# Side chains at the interface of a minibinder

The target is a lipocalin-like domain-containing protein from Elizabethkingia.

Target sequence: MKRTIKILAIAIATLGVVTTSCSSNRDDEHQTAKYNVTGNWHITAYIDSLGNVADHSKDNYYMEFDKDMSYITNYLDQNVSGKYVYEGSDRVIVSTNVKGKVYYKITKMTGNELELTTYTPDGQDAGETYRLKK

Starting binder: PPPEQLSDERLVQRIERALLRAYRRRGGEEAAYRKYLQIYERFPNRPAAVEEGWRRFRAAVAAQ

This is the structural model for those sequences.
């Protein structure tokens, strides 16, 4: 099985953790997930691993995390789709067809704001941040 | 924390990631090299970490 298929198969295999009871997203299977990232989020800023800020508040870039655990983004006009799973209470792993896995930590969430910061597979802060807003 | 305050290993990781991003946008090796020069100027007291970041970036590209 090719590496790309392996990544996609892992995402498919984790679809079984998506609860069908989804009675308010608060029942997101007691996987200890503390946050619910579902929604269509406008990307208002990107902060690279060295702290440089790209302001996107006037652009039309988004990330969409759907209840069926699907993921879509158009960031920088590059349409990418995939699947996501929660890991622990504050992490999301996104698996895509073209860019492999991206490991996110939720570093801020309010009713209309979400910040995702990348981390390495071994758990270290990789320092890229997406600021998202509904 | 600001990248200037990171340990060498953490700074190396941040630099590699920034170089890979520059490479993967439309600019390829030329964009990555220009970013490397900017990074070298930004961290003049930490050339070993910057050079190691470049070396890891090159290795990552070669493995693709």
């Amino acid at each position: 099985m090719k590496r790309t298929i392996k990544i996609l198969a892992i995402a498919i295999a984790t679809l079984g953790v998506v609860t069908t009871s989804c009675s308010s997203n608060r029942d997101d299977e007691h996987q200890t997930a503390k946050y619910n990232v579902t929604g269509n989020w406008h990307i208002t800023a990107y902060i690279d691993s060295l702290g440089n800020v790209a302001d996107h508040s006037k652009d039309n870039y988004y990330m969409e995390f759907d209840k069926d655990m699907s993921y879509i983004t158009n960031y920088l006009d590059q349409n990418v789709s995939g699947k996501y799973v929660y890991e622990g209470s504050d992490r999301v792993i996104v698996s895509t067809n073209v860019k492999g896995k991206v490991y996110y930590k939720i570093t801020k969430m309010t009713g209309n704001e979400l910040e995702l910061t990348t981390y390495t597979p071994d758990g270290q802060d990789a320092g890229e941040t997406y600021r998202l807003k509904k | 924390p600001p990248p200037e305050q990171l340990s060498d290993e953490r700074l190396v990781q941040r630099i590699e990631r920034a170089l890979l991003r520059a490479y993967r946008r439309r600019g390829g090796e030329e964009a990555a090299y220009r970013k490397y020069l900017q990074i070298y100027e930004r961290f003049p007291n930490r050339p070993a970490a910057v050079e190691e970041g470049w070396r890891r970036f090159r290795a990552a590209v070669a493995a693709q």

All structures and effects on binding are computed predictions, not measurements.

## Around the target's Leu50, Tyr46 and Asp125

The first mutant combines Pro3Val and Arg10Val. Binder Pro3 rests on target Leu50, while binder Arg10 hydrogen-bonds to the backbone of target Asp125. If we introduce both edits, we see much looser predicted binding. The binder cannot be placed reliably, so the lost hydrogen bond is only a possible cause. The starting design remains the template, the best design so far, on which each new mutant is built.

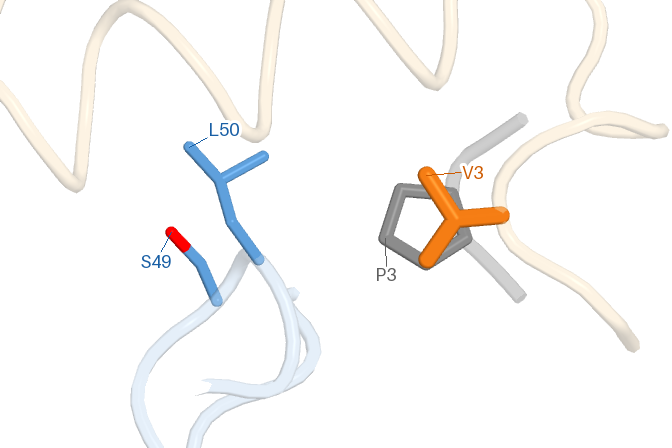
Pro3Val, overlaid on the earlier pose, with the old side chain gray, the new one orange, and target Ser49 and Leu50 blue. Throughout, dashed lines are the polar contacts of just the one model drawn; the description keeps to bonds found in a majority of the models.

Next, Pro3Val is paired with Arg21Trp. Binder Arg21 lies against target Tyr46 and hydrogen-bonds to it. The pair is predicted to render the binder more potent, and both edits enter the template. Val3 still touches target Leu50. Trp21 keeps both interactions with Tyr46 and reaches target Leu76, while binder Arg25 gains a hydrogen bond to target Gln78. The broad indole ring probably suits this nonpolar patch, although neither edit is tested alone.

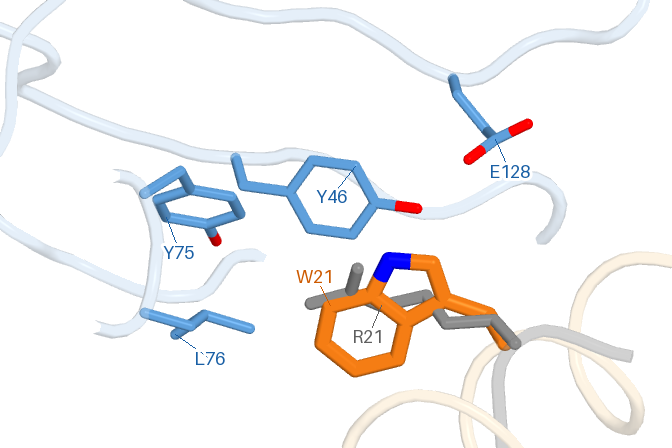
Arg21Trp beside target Tyr46, Tyr75, Leu76 and Glu128.

Ile15Thr and Arg42Glu alter residues that meet target Leu50, the isoleucine by packing and the arginine by hydrogen-bonding to its backbone. The double mutation severely compromises predicted affinity, and no dependable bound structure emerges. Threonine offers less nonpolar surface, and a glutamate side chain cannot replace arginine as a hydrogen-bond donor, so either could be responsible.

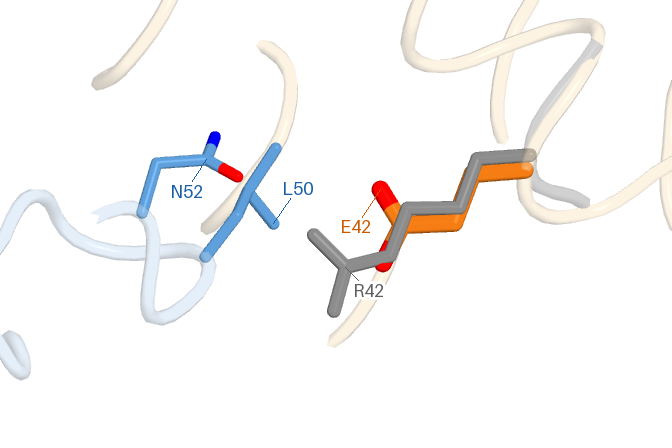
Arg42Glu, overlaid on the earlier pose, near target Leu50 and Asn52.

Arg17Gln comes with Trp21Tyr. Binder Arg17 touches target Ser49 and Ala126 and forms a salt bridge with Glu128; binder Trp21 covers target Tyr46 and Leu76. Modelled binding under these edits is impaired. Gln17 only grazes Ser49, and Tyr21 retains just the packing on Tyr46. Both the missing charge and the smaller ring plausibly contribute.

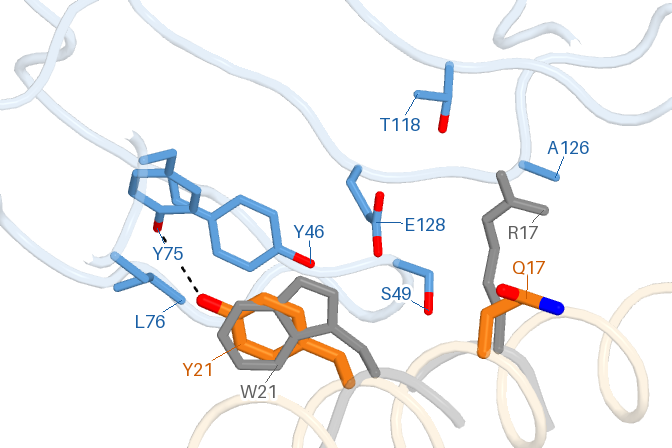
Trp21Tyr and Arg17Gln with target Tyr46, Ser49, Leu76 and Glu128.

Ile15Ala and Arg17Val change side chains that contact target Leu50 and Glu128, respectively. The substitutions greatly reduce computed affinity. The binder shifts, Ala15 scarcely reaches Leu50, and Val17 touches target Ser49 and Glu128 without a salt bridge. The likely cost is thinner nonpolar packing together with a lost charge pair.

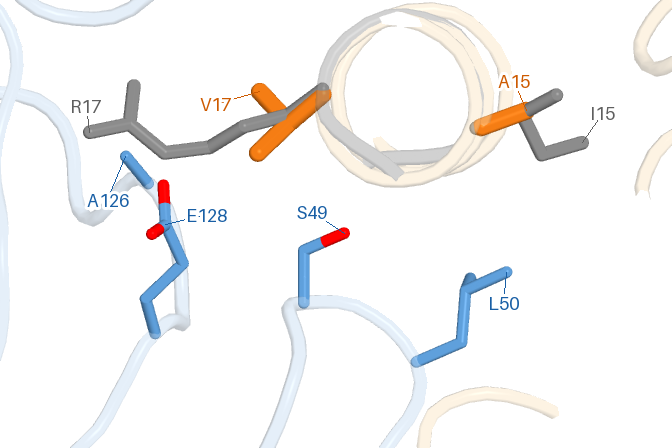
Arg17Val and Ile15Ala near target Ser49, Leu50, Ala126 and Glu128, with the old binder overlaid on the new pose.

Now consider Arg14His with Arg25Met. Binder Arg14 hydrogen-bonds to target Ser49, lies against Ala126 and pairs with the charge of Asp125; binder Arg25 contacts target Leu76 and Gln78. The model suggests that these edits leave affinity far lower than before. The binding position becomes uncertain. Histidine, shorter and mostly neutral, probably cannot reproduce the arginine's polar network, though Met25 may share the blame.

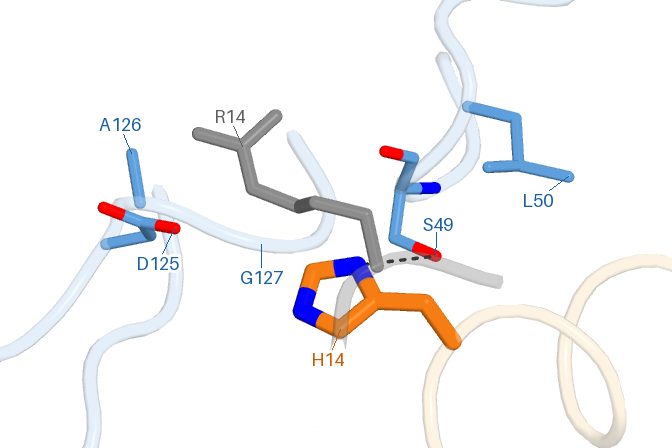
Arg14His among target Ser49, Leu50, Asp125 and Ala126.

## The periphery and the target's Leu76 patch

Glu29Leu and Gly53Ala fall in the binder's second and third helices, where neither original residue has a lasting target contact. If we introduce them, we see tighter predicted binding, and both join the template. The new residues also make no stable contact, but the binder repositions. Its Arg10 gains a salt bridge to target Asp122, its Arg14 meets target Gly127, and its Trp21 meets target Ala54. Some contacts go, including the hydrogen bond from Trp21 to target Tyr46. The contacts do not directly explain the gain; alanine may stabilize a helix better than flexible glycine.

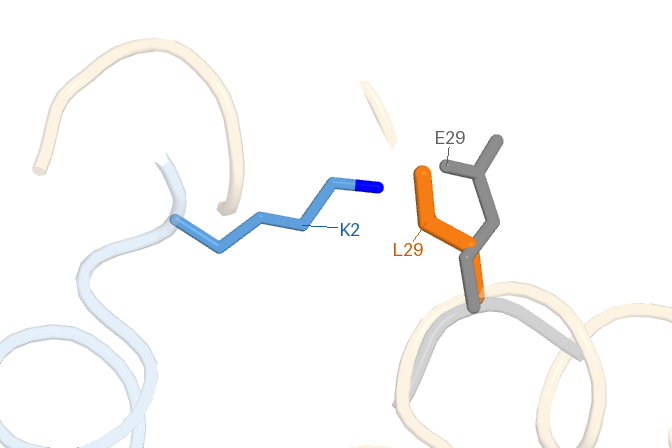
Glu29Leu and target Lys2, with the old binder overlaid on the new pose.

The next mutant carries Arg25Tyr and Arg26Glu. Binder Arg25 now only brushes target Ala54 and Leu76, and binder Arg26 has no consistent partner. These edits render the binder more potent in the prediction, and both are carried forward. Tyr25 packs against target Leu76 and Gln78, while Glu26 stays unengaged. In the shifted pose, binder Trp21 rests on target Tyr75 instead of hydrogen-bonding to it, and binder Arg24 reaches target Ala11. Tyrosine may fill this edge better, but the charge reversal could also contribute.

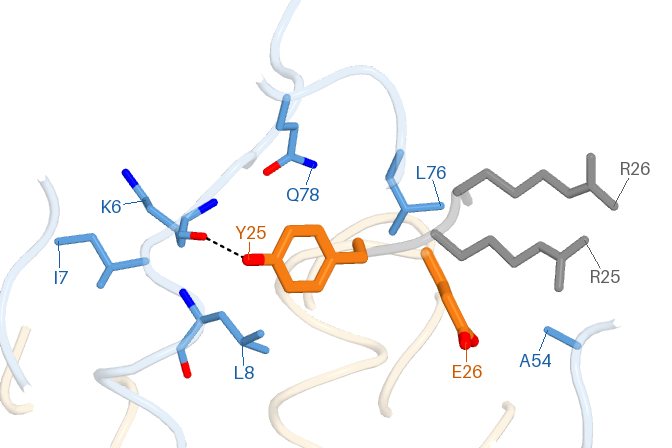
Arg25Tyr and Arg26Glu with target Lys6, Ala54, Leu76 and Gln78.

## The target's N-terminal segment and the central contacts

Ile15Tyr is combined with Arg24Ile. Binder Ile15 touches target Leu50, and binder Arg24 lies along target Ile7, Leu8 and Ala11. The double mutation strongly compromises expected affinity. Tyr15 still meets Leu50, and Ile24 loses only Leu8. Such modest changes do not explain so large a drop, although tyrosine may fit poorly in the space that isoleucine occupied.

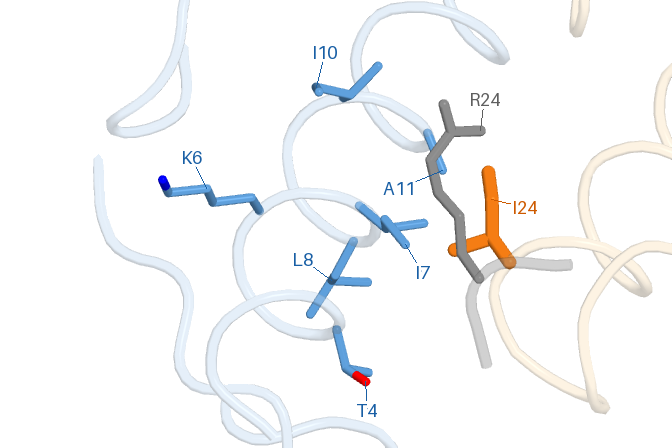
Arg24Ile beside target Ile7, Leu8, Ile10 and Ala11.

Tyr23Arg replaces a residue with no persistent target contact, while Arg42Leu replaces one that hydrogen-bonds to the backbone of target Leu50. Predicted binding under this pair is greatly impaired. The binder moves, and neither new residue holds a target contact. Leucine's side chain cannot donate a hydrogen bond, a likely cost shared with the earlier glutamate, although an indirect effect of Arg23 is possible.

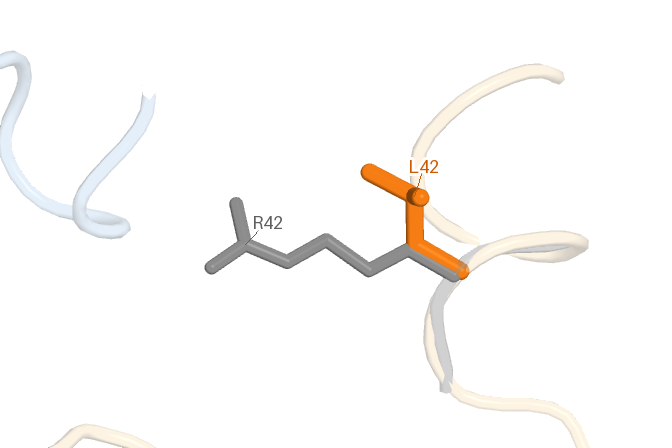
Arg42Leu, with the old binder overlaid on the new pose and no target residue near enough to draw.

Arg17Lys and Arg24Trp change the binder's partners for target Ala126 and Glu128 and for target Ile7, Leu8 and Ala11, respectively. The substitutions sharply reduce modelled affinity. Lys17 keeps the salt bridge but trades Ala126 for target Ser49, Trp24 finds no steady partner, and binder Ala18 loses its backbone hydrogen bond to Ser49. Keeping the positive charge is apparently not enough when the surrounding contacts deteriorate.

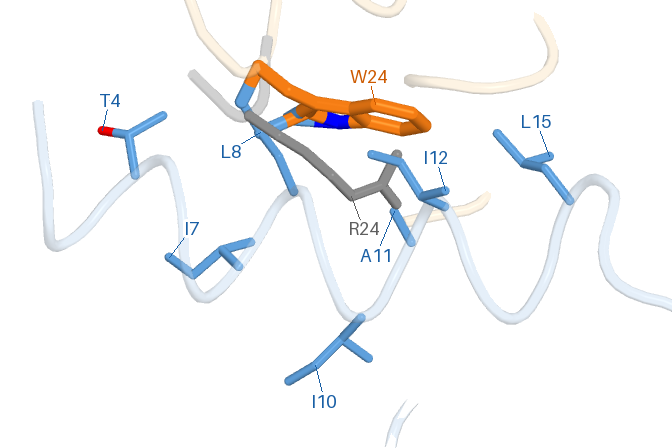
Arg24Trp with target Ile7, Leu8, Ala11 and Leu15.

The same arginines, facing target Glu128 and the N-terminal segment, next undergo Arg17His and Arg24Leu. The model suggests that this leaves affinity much lower. His17 hydrogen-bonds to Glu128 in place of the salt bridge, and Leu24 touches only target Ile7. Arginine's long aliphatic stem may span this nonpolar surface better than leucine, though the two edits' effects cannot be separated.

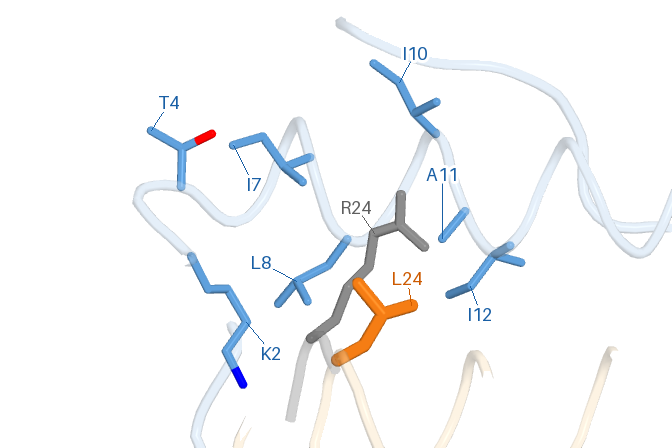
Arg24Leu near target Ile7, Leu8, Ile10 and Ala11.

Arg14Val is paired with Arg24Pro. Binder Arg14 hydrogen-bonds to the backbones of target Ser49, Asp125 and Ala126 besides forming its salt bridge, and binder Arg24 lines the target's N-terminal segment. If we make both edits, we see far looser computed binding. The binder settles differently: Val14 merely rests on target Ser49 and Leu50, and Pro24 skims target Ile5. New contacts elsewhere apparently cannot replace the polar network, and proline may also distort the binder's first helix.

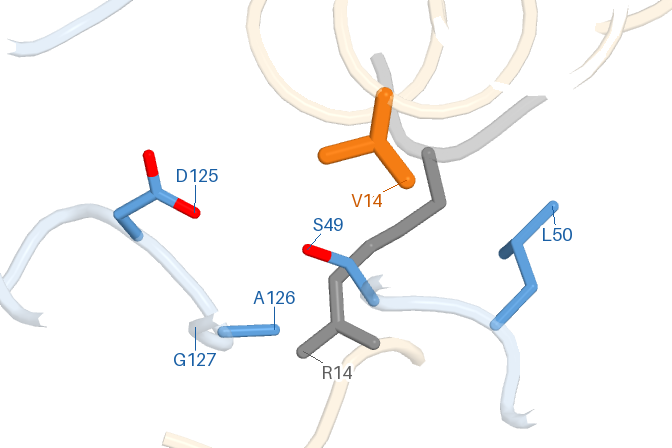
Arg14Val with target Ser49, Leu50, Asp125 and Ala126.

## The aromatic patch at target Tyr46

Trp21Arg and Tyr25Leu replace the rings that together cover target Tyr46, Tyr75, Leu76 and Gln78. The edits are predicted to render the binder far less potent. In an altered pose, Arg21 packs and hydrogen-bonds with Tyr46 but misses Tyr75 and Leu76, while Leu25 keeps only Leu76. Binder Ala18 also loses its hydrogen bond to target Ser49. Broad aromatic coverage seems to matter here.

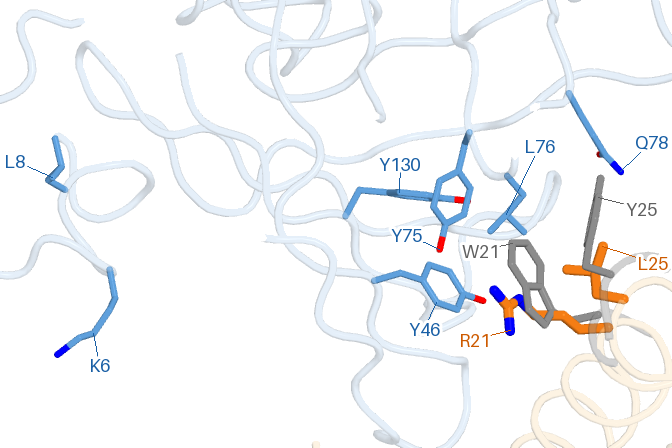
Trp21Arg and Tyr25Leu beside target Tyr46, Tyr75, Leu76 and Gln78.

Another mutant joins Trp21Arg to Arg24Glu, changing the ring on target Tyr46 and the side chain along target Ile7, Leu8 and Ala11. This mutation compromises predicted affinity. The binder shifts, with Arg21 hydrogen-bonding to target Tyr46 and Tyr130 and forming a salt bridge with Glu128. Binder Glu24 pairs with target Lys99. The new polar contacts probably fail to repay the lost packing, since charged groups must shed water to make them.

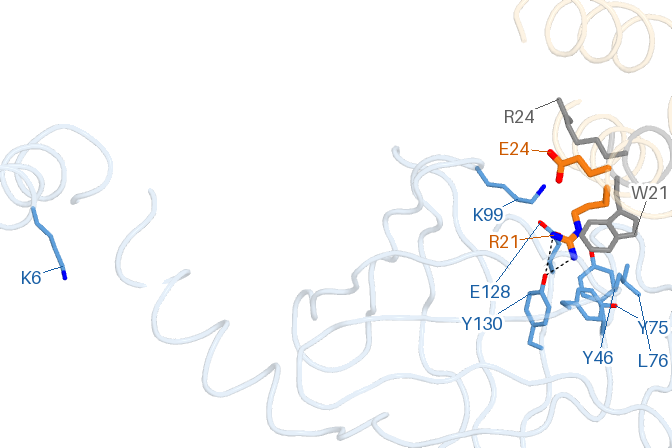
Trp21Arg and Arg24Glu with target Tyr46, Lys99, Glu128 and Tyr130.

## Around the target's Glu128 and Asp125

Arg17Ile changes the salt-bridge partner of target Glu128, and Ile39Val changes a side chain on target Leu50. Expected binding under these edits is impaired. With the binder displaced, Ile17 lies against target Ser49, Ala126 and Glu128, and Val39 hardly touches Leu50. An unpaired target charge and looser packing are both plausible causes.

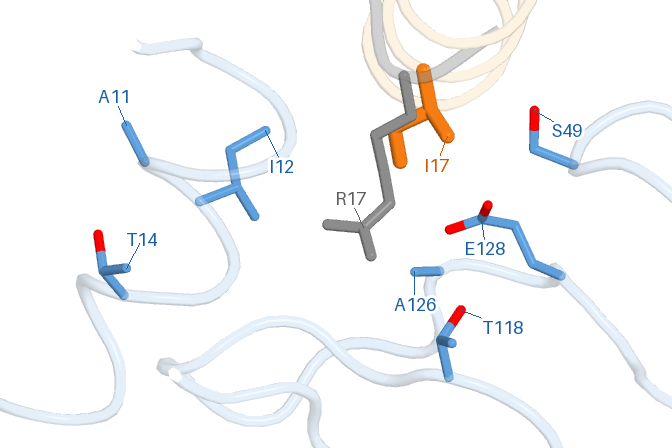
Arg17Ile near target Ser49, Thr118, Ala126 and Glu128.

Arg17Ile, again replacing the partner of target Glu128, now accompanies Tyr23Phe, at a position without a regular target contact. The substitutions reduce predicted affinity. The pose moves, Ile17 touches target Leu15, Ser49, Ala126 and Glu128, and Phe23 grazes target Ile5. Both isoleucine mutants lack the salt bridge, which suggests that it matters, though both also lose the contact between binder Arg24 and target Ala11.

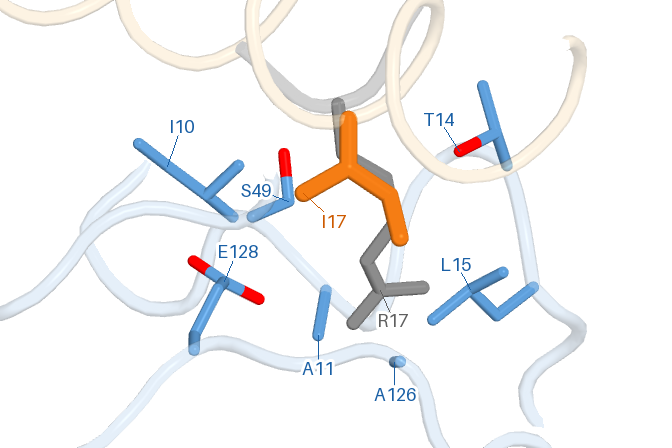
Arg17Ile with target Leu15, Ser49, Ala126 and Glu128.

Arg10Lys comes with Arg14Met. Binder Arg10 now rests on target Gln124, while binder Arg14 links target Ser49, Asp125 and Ala126. The model suggests that the pair leaves affinity far below the template's, and it finds no trustworthy placement. Methionine is long but lacks arginine's charge and hydrogen-bond donors, a likely explanation, although the lysine's share is unknown.

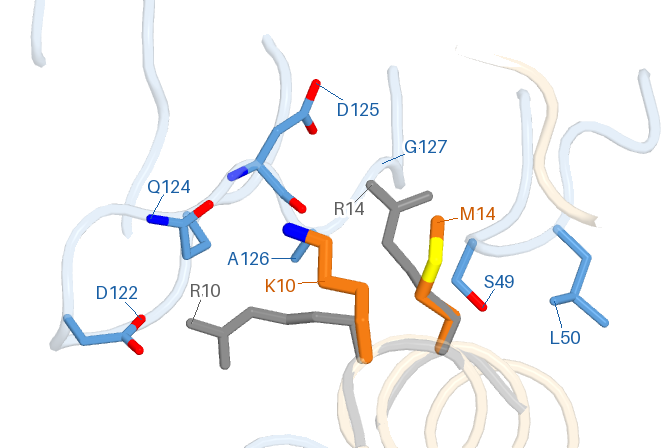
Arg14Met and Arg10Lys, overlaid on the earlier pose, near target Ser49, Asp122, Gln124 and Asp125.

## The interface as a whole

The best design of the series carries Pro3Val, Arg21Trp, Arg25Tyr, Arg26Glu, Glu29Leu and Gly53Ala. It is predicted to bind far better than the start, with a confidently modelled interface.

Final binder: PPVEQLSDERLVQRIERALLWAYRYEGGLEAAYRKYLQIYERFPNRPAAVEEAWRRFRAAVAAQ

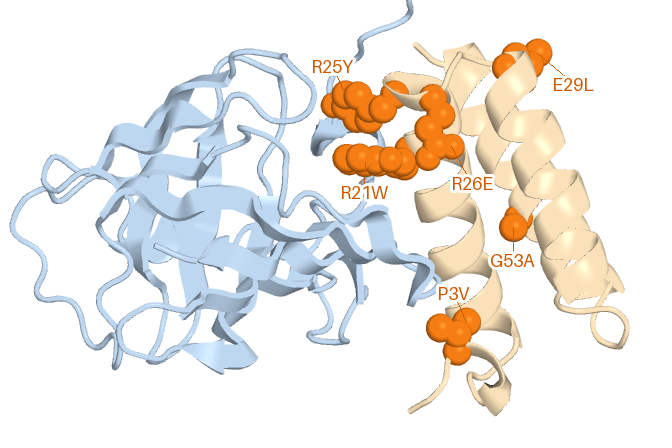
The final complex, with the target pale blue, the binder pale orange and the side chains that differ from the start as orange spheres.

Because the edits come in pairs, preferences at single positions are inferences. The predictions favor a first helix that presents Arg14 to target Ser49, Asp125 and Ala126, and Arg17 to target Glu128. Further along, they favor aromatic Trp21 and Tyr25 over target Tyr46, Tyr75, Leu76 and Gln78, and a long Arg24 against target Ile7, Leu8 and Ala11. Around target Leu50, they favor the binder's nonpolar Val3, Ile15, Ala18 and Ile39, with its Arg42 donating a hydrogen bond to the target backbone. Helix-friendly Leu29 and Ala53 may support the binder from outside the interface.

The predictions argue against replacing the binder's arginines at 14, 17, 24 and 42, shrinking or enlarging its Ile15, and giving up aromatic packing for extra polar contacts.